Substitutions in a nanobody against a DUF4176 domain protein

The target is a DUF4176 domain-containing protein from Bacillales.

Target sequence: MRNWFSAGLLMYVLLVGCTQKETSDTATEVGDELLPIGSVVITDIVEAEVMIYGRKQIRDDNEEVTYDYVAVPYPHGMISTDYNVFFYQDNIQEVIFKGYESDEEYEFREFLKEHFD

Starting nanobody, numbered sequentially along the chain: QVQLVESGGGSVQAGGSLRLSCAASGSLDDFAVVGWFRQAPGKEREGVAALYVLVDMKYYANSVKGRFTVSLDNAKNTVYLQMNSLKPEDTALYYCAARRPNSGYSNPFGGYAYWGQGTQVTVSA

The two are predicted to dock like this:
Amino acid sequence: MRNWFSAGLLMYVLLVGCTQKETSDTATEVGDELLPIGSVVITDIVEAEVMIYGRKQIRDDNEEVTYDYVAVPYPHGMISTDYNVFFYQDNIQEVIFKGYESDEEYEFREFLKEHFD
Amino acid sequence: QVQLVESGGGSVQAGGSLRLSCAASGSLDDFAVVGWFRQAPGKEREGVAALYVLVDMKYYANSVKGRFTVSLDNAKNTVYLQMNSLKPEDTALYYCAARRPNSGYSNPFGGYAYWGQGTQVTVSA
Repeated sequence: MRNWFSAGLLMYVLLVGCTQKETSDTATEVGDELLPIGSVVITDIVEAEVMIYGRKQIRDDNEEVTYDYVAVPYPHGMISTDYNVFFYQDNIQEVIFKGYESDEEYEFREFLKEHFD
Repeated sequence: QVQLVESGGGSVQAGGSLRLSCAASGSLDDFAVVGWFRQAPGKEREGVAALYVLVDMKYYANSVKGRFTVSLDNAKNTVYLQMNSLKPEDTALYYCAARRPNSGYSNPFGGYAYWGQGTQVTVSA
């Protein structure tokens, strides 16, 4: 992740200063910032709306791969680990609802970027 | 002692369609996931599609996304795999499999304990 992101993602950056013009560098129109937990998204991984409840997580089949998110089916919530959906930022197609953002969430978001970047 | 029986295999020309069925002898509600797998001669078995029974959530391997559809008929206790736009590369023995709840697996294609005997799909050029 670190190897390509430092250069490639920066070329996408919002270019018009104070005016918001979302570029289509990705299919999602989602920026590079990790979404807060509680966010509900549509992904290209599964046919379902999912709610994010974890970030920078490892799945059972490969401890060397860190996913950006783990989520549960919406509106069902946590049923069991069977229903966990793991995915990357680039898999997000649409953000239906953005979760709660606080100073503490922002600080933890920065910690995750620094520790798992 | 749950048994899974696949049917609907056959031979078709490229571009054709087939619908596979997976009938369960016990209730599919006892499982978290029903998966379709395939194995071509000389290749390892690979996951194709997974249907999460309780929530009707579906996962597809990239090689079949947009062409294959998995679905559940609760009344018939049967899972289907609709295969459209078939390619010669889809030629394989197709298996239905099931995973019990609380298996400890989050991988869509891991932890399957119950397997059918397979149905052959052959796609000619």

All structures and binding effects here are computed predictions, not experimental measurements.

What does changing Pro101 to Lys, in the binder's CDR3, do to affinity for the target?

Prediction: It raises it, and this mutant becomes the working design. Both residues only graze target Asp82. Binder Tyr52 gains a hydrogen bond to the Asp82 backbone, while binder Ser103 loses its bond to Asp82 and binder Asn107 stops packing on target Asp61. A positive charge near an acidic patch may help, though the contacts do not settle the cause.

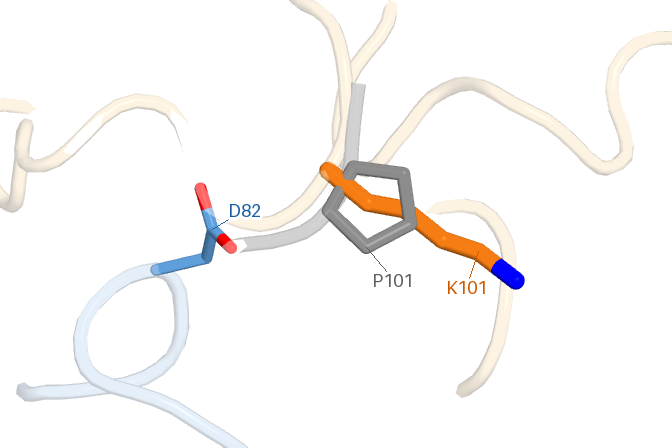
Pro101 to Lys beside target Asp82, with the old side chain gray, the new one orange and target residues blue. In every panel, a dashed line is a polar contact in that particular model; the text counts only contacts that most of the models share.

Is Arg99 to Lys, in the working design's CDR3, positive, negative or null for affinity?

Prediction: Strongly negative, most likely. Arginine forms a salt bridge with target Asp82, which lysine hardly reaches. New hydrogen bonds from binder Ser103 to Asp82 do not compensate. The charge is unchanged, so arginine's length and broad guanidinium group probably matter.

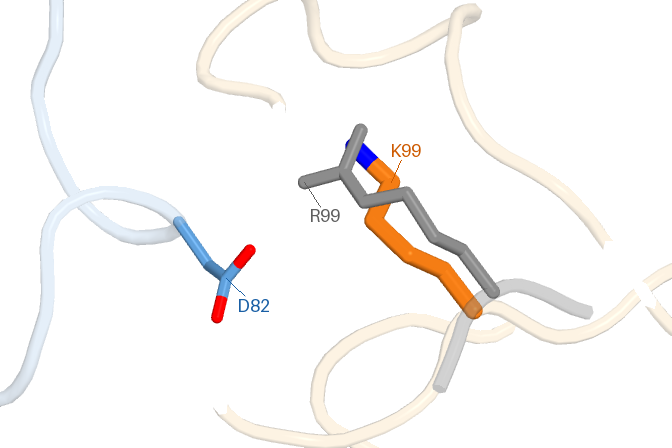
Arg99 to Lys, with target Asp82.

Could you say whether Asn102 to Leu, in CDR3, is favourable for binding?

Prediction: No, unfavourable. Leucine keeps the backbone hydrogen bond to target Asp82, so no lost bond explains the decline. Asparagine may better suit the loop's shape or its polar surroundings.

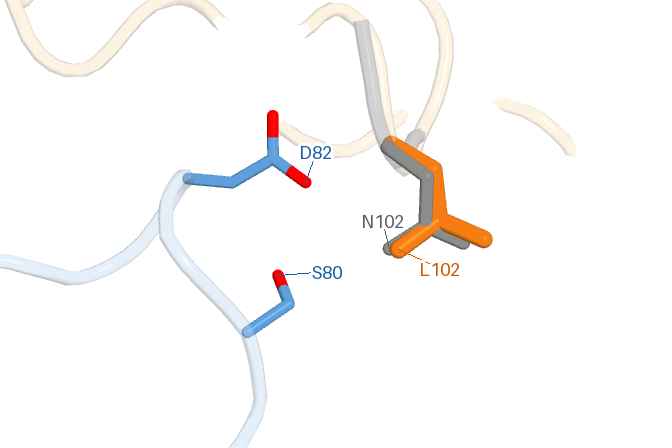
Asn102 to Leu, with target Ser80 and Asp82.

What does Ala32 to Arg, in CDR1, do to affinity?

Prediction: It lowers it. Alanine simply rests against target Asp82, whereas arginine forms a salt bridge with it, hydrogen bonds to target Ser80 and packs on target Tyr83. However, binder Arg99 loses its own bridge to Asp82, and binder Leu54 leaves target Ile79. The larger residue appears to displace useful contacts.

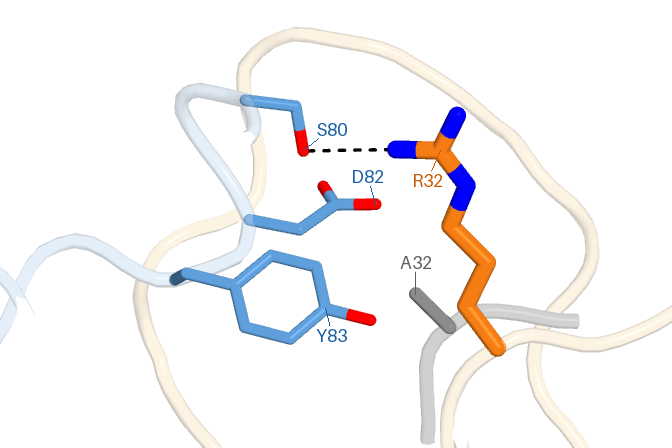
Ala32 to Arg, with target Ser80, Asp82 and Tyr83.

How would you rate Tyr59 to Gln, in CDR2: positive, negative or null?

Prediction: Negative, most likely. Both side chains lie against target Ile45 and Val46. Tyrosine's flat ring plausibly fits this hydrophobic pair better than a flexible, polar amide does.

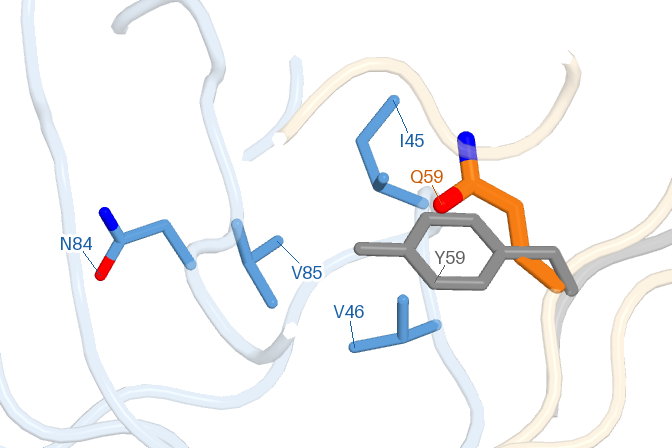
Tyr59 to Gln, with target Ile45, Val46, Asn84 and Val85.

Is it favourable to combine Asp56 to Ser in CDR2 with Lys101 to Val in CDR3?

Prediction: No, highly unfavourable. Binder position 56 goes from brushing target Glu47 and Ala48 to brushing only Glu47, and position 101 remains at the edge of target Asp82. These small contact changes explain little, and this mutant alone cannot show which substitution is responsible.

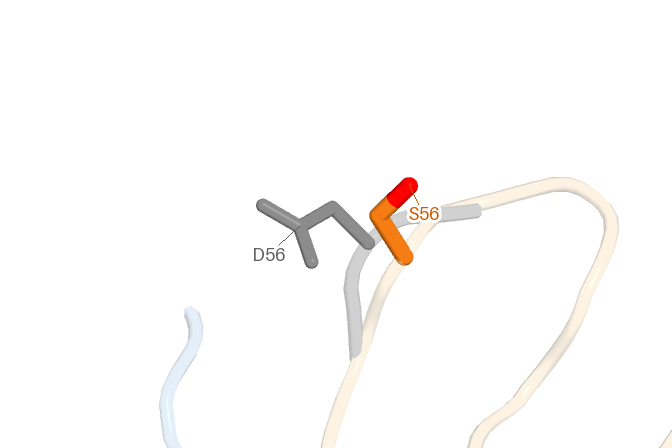
Asp56 to Ser, with no target residue close enough to be drawn.

What do Asn102 to Arg and Asn107 to Trp, both in CDR3, do to affinity?

Prediction: Together they lower it sharply. Arg102 retains the backbone hydrogen bond to target Asp82. Trp107 packs on target Arg59 and Asp61 but lacks asparagine's hydrogen bond to Asp61. Losing that bond may contribute, although the effects of the two bulky residues cannot be separated.

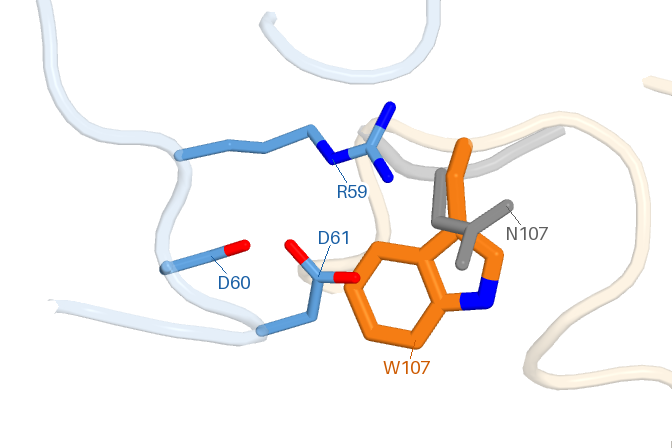
Asn107 to Trp, with target Arg59, Asp60 and Asp61.

Is Lys58 to Phe, in CDR2, positive, negative or null for affinity?

Prediction: Negative, most likely. The backbone-to-backbone hydrogen bond with target Glu47 survives, and the ring adds packing on that residue. A hydrophobic ring is probably a poorer neighbour for glutamate than a positively charged lysine, even one that forms no salt bridge.

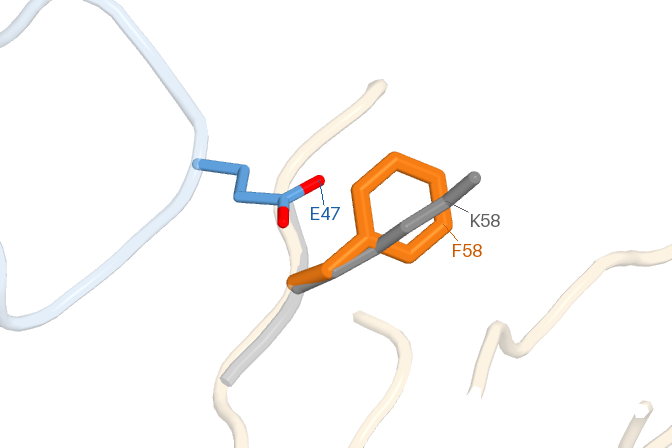
Lys58 to Phe, with target Glu47.

Would Asp56 to Glu together with Tyr59 to Asn, both in CDR2, favour binding?

Prediction: No, the pair is very unfavourable. Glu56 only skims target Glu47. Asn59 still packs on target Val46, but trades packing on target Ile45 for a hydrogen bond to its backbone. Reduced hydrophobic cover would agree with the glutamine result, though Glu56 may share the cost.

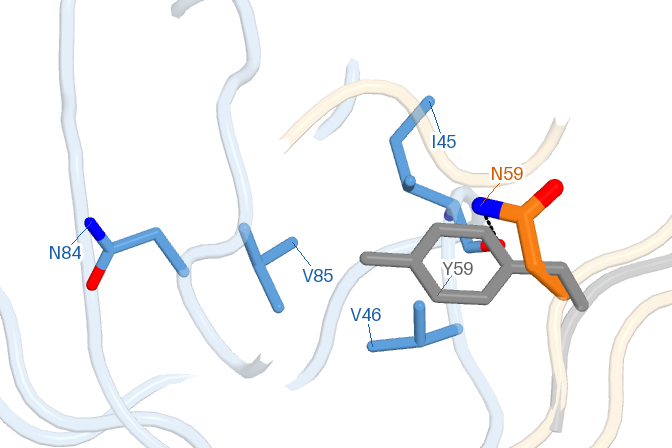
Tyr59 to Asn, with target Ile45, Val46, Asn84 and Val85.

What happens to affinity when Leu54, in CDR2, changes to Ile?

Prediction: It falls steeply. Leucine packs on target Ile79 and Tyr83, while isoleucine keeps only Tyr83. The two are equal in size, but isoleucine branches closer to the backbone, which apparently keeps it from spanning both partners.

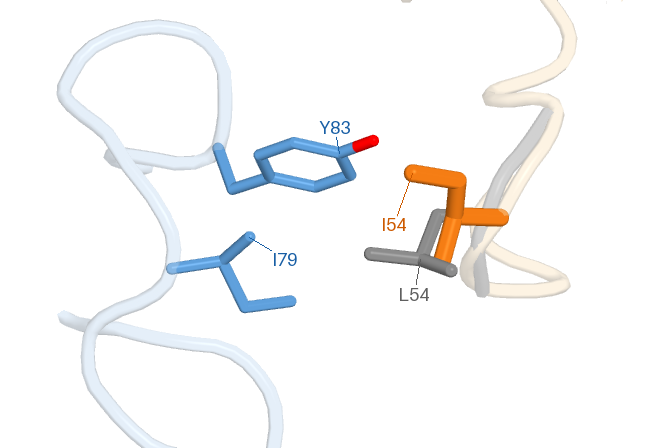
Leu54 to Ile, with target Ile79 and Tyr83.

How would you rate Arg99 to Lys combined with Ser106 to Pro, both in CDR3?

Prediction: Strongly negative, most likely. The salt bridge to target Asp82 disappears again. Proline keeps serine's packing on target Arg59 and Phe86 but cannot donate a hydrogen bond to the target Thr81 backbone, and binder Leu54 loses target Ile79. Lys99 was already very costly alone, so proline's share is unknown.

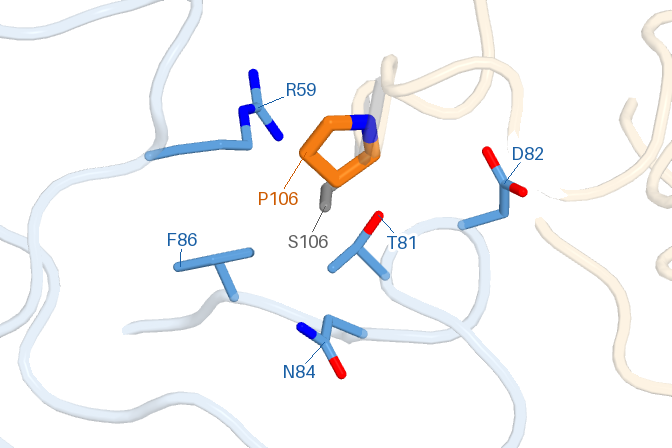
Ser106 to Pro, with target Arg59, Thr81, Asp82, Asn84 and Phe86.

Is Asp56 to Ser, in CDR2, favourable on its own?

Prediction: Neutral, neither favourable nor harmful, and the working design stays as it is. Aspartate lightly touches target Glu47 and Ala48, and serine only Glu47, so little is at stake. This suggests that the earlier pair suffered mainly from Lys101 to Val, or from the combination.

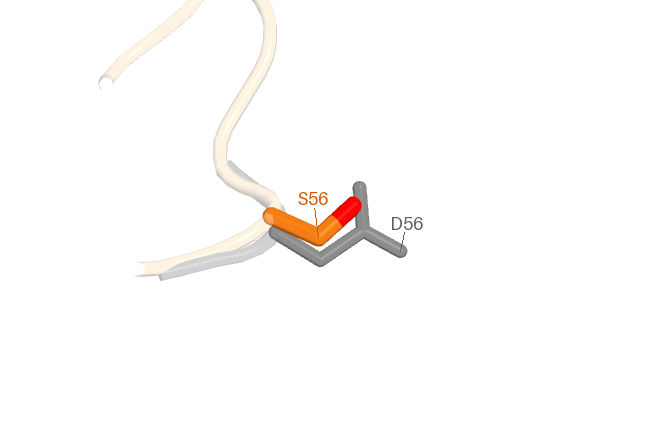
Asp56 to Ser, with no target residue near enough to appear.

What does Lys101 to His, in CDR3, do to affinity?

Prediction: It lowers it. Histidine makes only glancing contact with target Asp82 and Tyr83, so direct contacts explain little. Like proline and valine, it is largely uncharged, which fits the idea that lysine helps through attraction to the acidic surface.

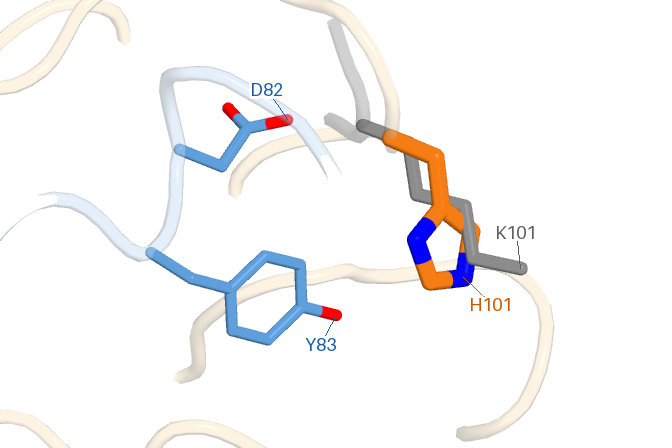
Lys101 to His, with target Asp82 and Tyr83.

Is Asn107 to Lys, in CDR3, positive, negative or null?

Prediction: Strongly negative, most likely. Lysine packs on target Arg59 and Asp61 and reaches target Glu63 for a salt bridge. Yet asparagine's hydrogen bond to Asp61 is lost, as with tryptophan, and so is the bond from binder Ser106 to the target Thr81 backbone. These close polar contacts seem to be worth more than the new charge pair.

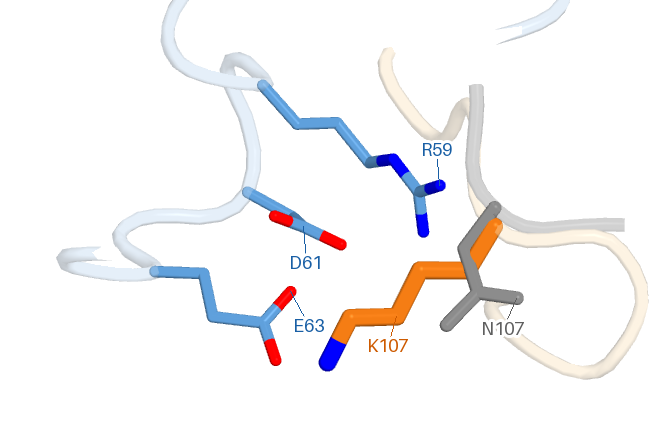
Asn107 to Lys, with target Arg59, Asp61 and Glu63.

Could you say whether Tyr59 to Trp in CDR2, with Ser103 to Thr in CDR3, is favourable?

Prediction: No, markedly unfavourable. Tryptophan keeps target Ile45 but loses Val46, and threonine, like serine, scarcely contacts target Asp82. Binder Asn107 also loses its hydrogen bond to target Asp61. The larger ring may fit poorly, but neither substitution is isolated here.

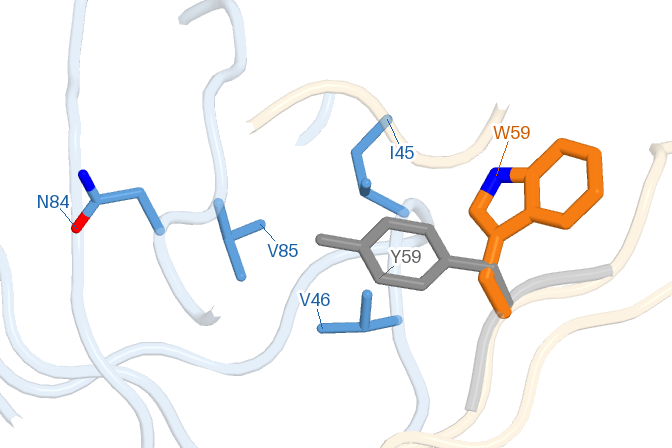
Tyr59 to Trp, with target Ile45, Val46, Asn84 and Val85.

What effect does Asn102 to Ile, in CDR3, have on affinity?

Prediction: It lowers it greatly. The backbone hydrogen bond to target Asp82 vanishes, leaving this position without lasting target contact. Leucine kept that bond and cost less, so isoleucine's branching next to the backbone may distort the loop.

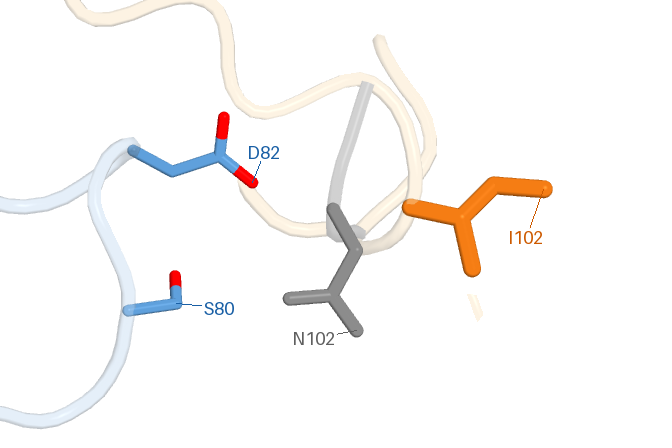
Asn102 to Ile, with target Ser80 and Asp82.

How would you rate Gly110 to Leu, in CDR3?

Prediction: Positive, most likely, and Leu110 joins Lys101 in the working design. Glycine has no stable contact with the target, whereas leucine packs on target Asp61 with no other contact lost. It probably fills unused space, and replacing glycine may also steady the loop.

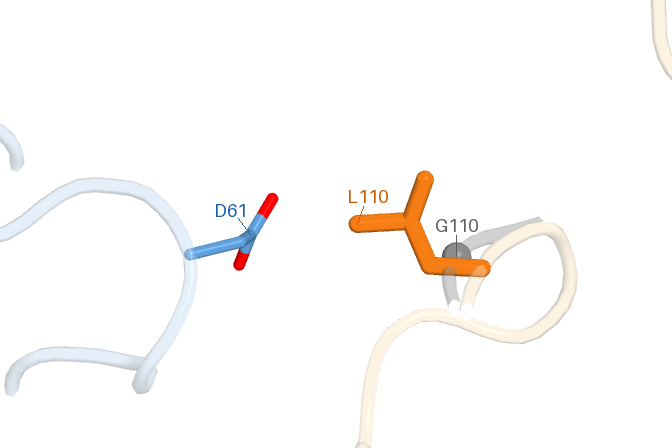
Gly110 to Leu, with target Asp61.

Is Val53 to Pro in CDR2, together with Tyr105 to Thr in CDR3, favourable for binding?

Prediction: Yes, favourable, and both enter the working design. Tyr105 only brushes target Asp60, Thr81 and Asp82, while threonine's hydroxyl is suited to the hydrogen bond now made with Asp60. Position 53 has no persistent target contact either way, though proline may stiffen CDR2. The gain belongs to the pair, and it comes despite binder Tyr52 losing its bond to the Asp82 backbone.

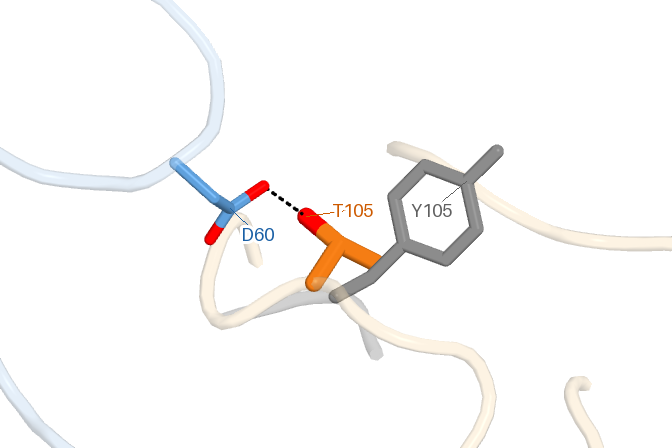
Tyr105 to Thr, with target Asp60.

The best design overall carries Val53 to Pro, Pro101 to Lys, Tyr105 to Thr and Gly110 to Leu. It is predicted to bind far better than the starting nanobody, and its interface is modelled with confidence.

Final sequence: QVQLVESGGGSVQAGGSLRLSCAASGSLDDFAVVGWFRQAPGKEREGVAALYPLVDMKYYANSVKGRFTVSLDNAKNTVYLQMNSLKPEDTALYYCAARRKNSGTSNPFLGYAYWGQGTQVTVSA

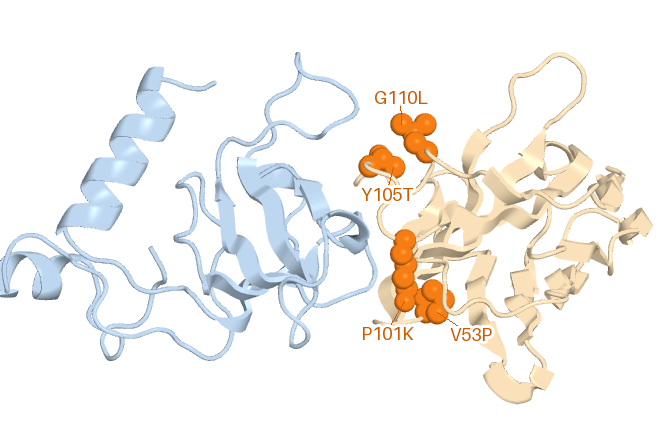
The whole final complex, with the target pale blue, the binder pale orange and side chains that differ from the start as orange spheres.

What does this target want from a binder? On its hydrophobic surface, the predictions favour closely fitted CDR2 side chains: Leu54 across target Ile79 and Tyr83, and Tyr59 over target Ile45 and Val46. Binder Tyr52, Val55 and Met57 also pack around target Tyr83, although they were never varied. Beside target Glu47, binder position 58 does better with lysine than with phenylalanine.

On the acidic surface, the predictions favour Arg99 bridging to target Asp82, with Lys101 nearby, Asn102 bonding through its backbone and a small residue at binder position 32. Around target Asp60, Asp61 and Thr81, they favour short polar side chains, namely the binder's Ser106, Asn107 and Thr105 (tested only with Pro53), with Leu110 adding packing.

They weigh against shortening Arg99, altering the branching of Leu54, making position 102 hydrophobic, and adding long side chains whose new salt bridges come at the expense of existing contacts.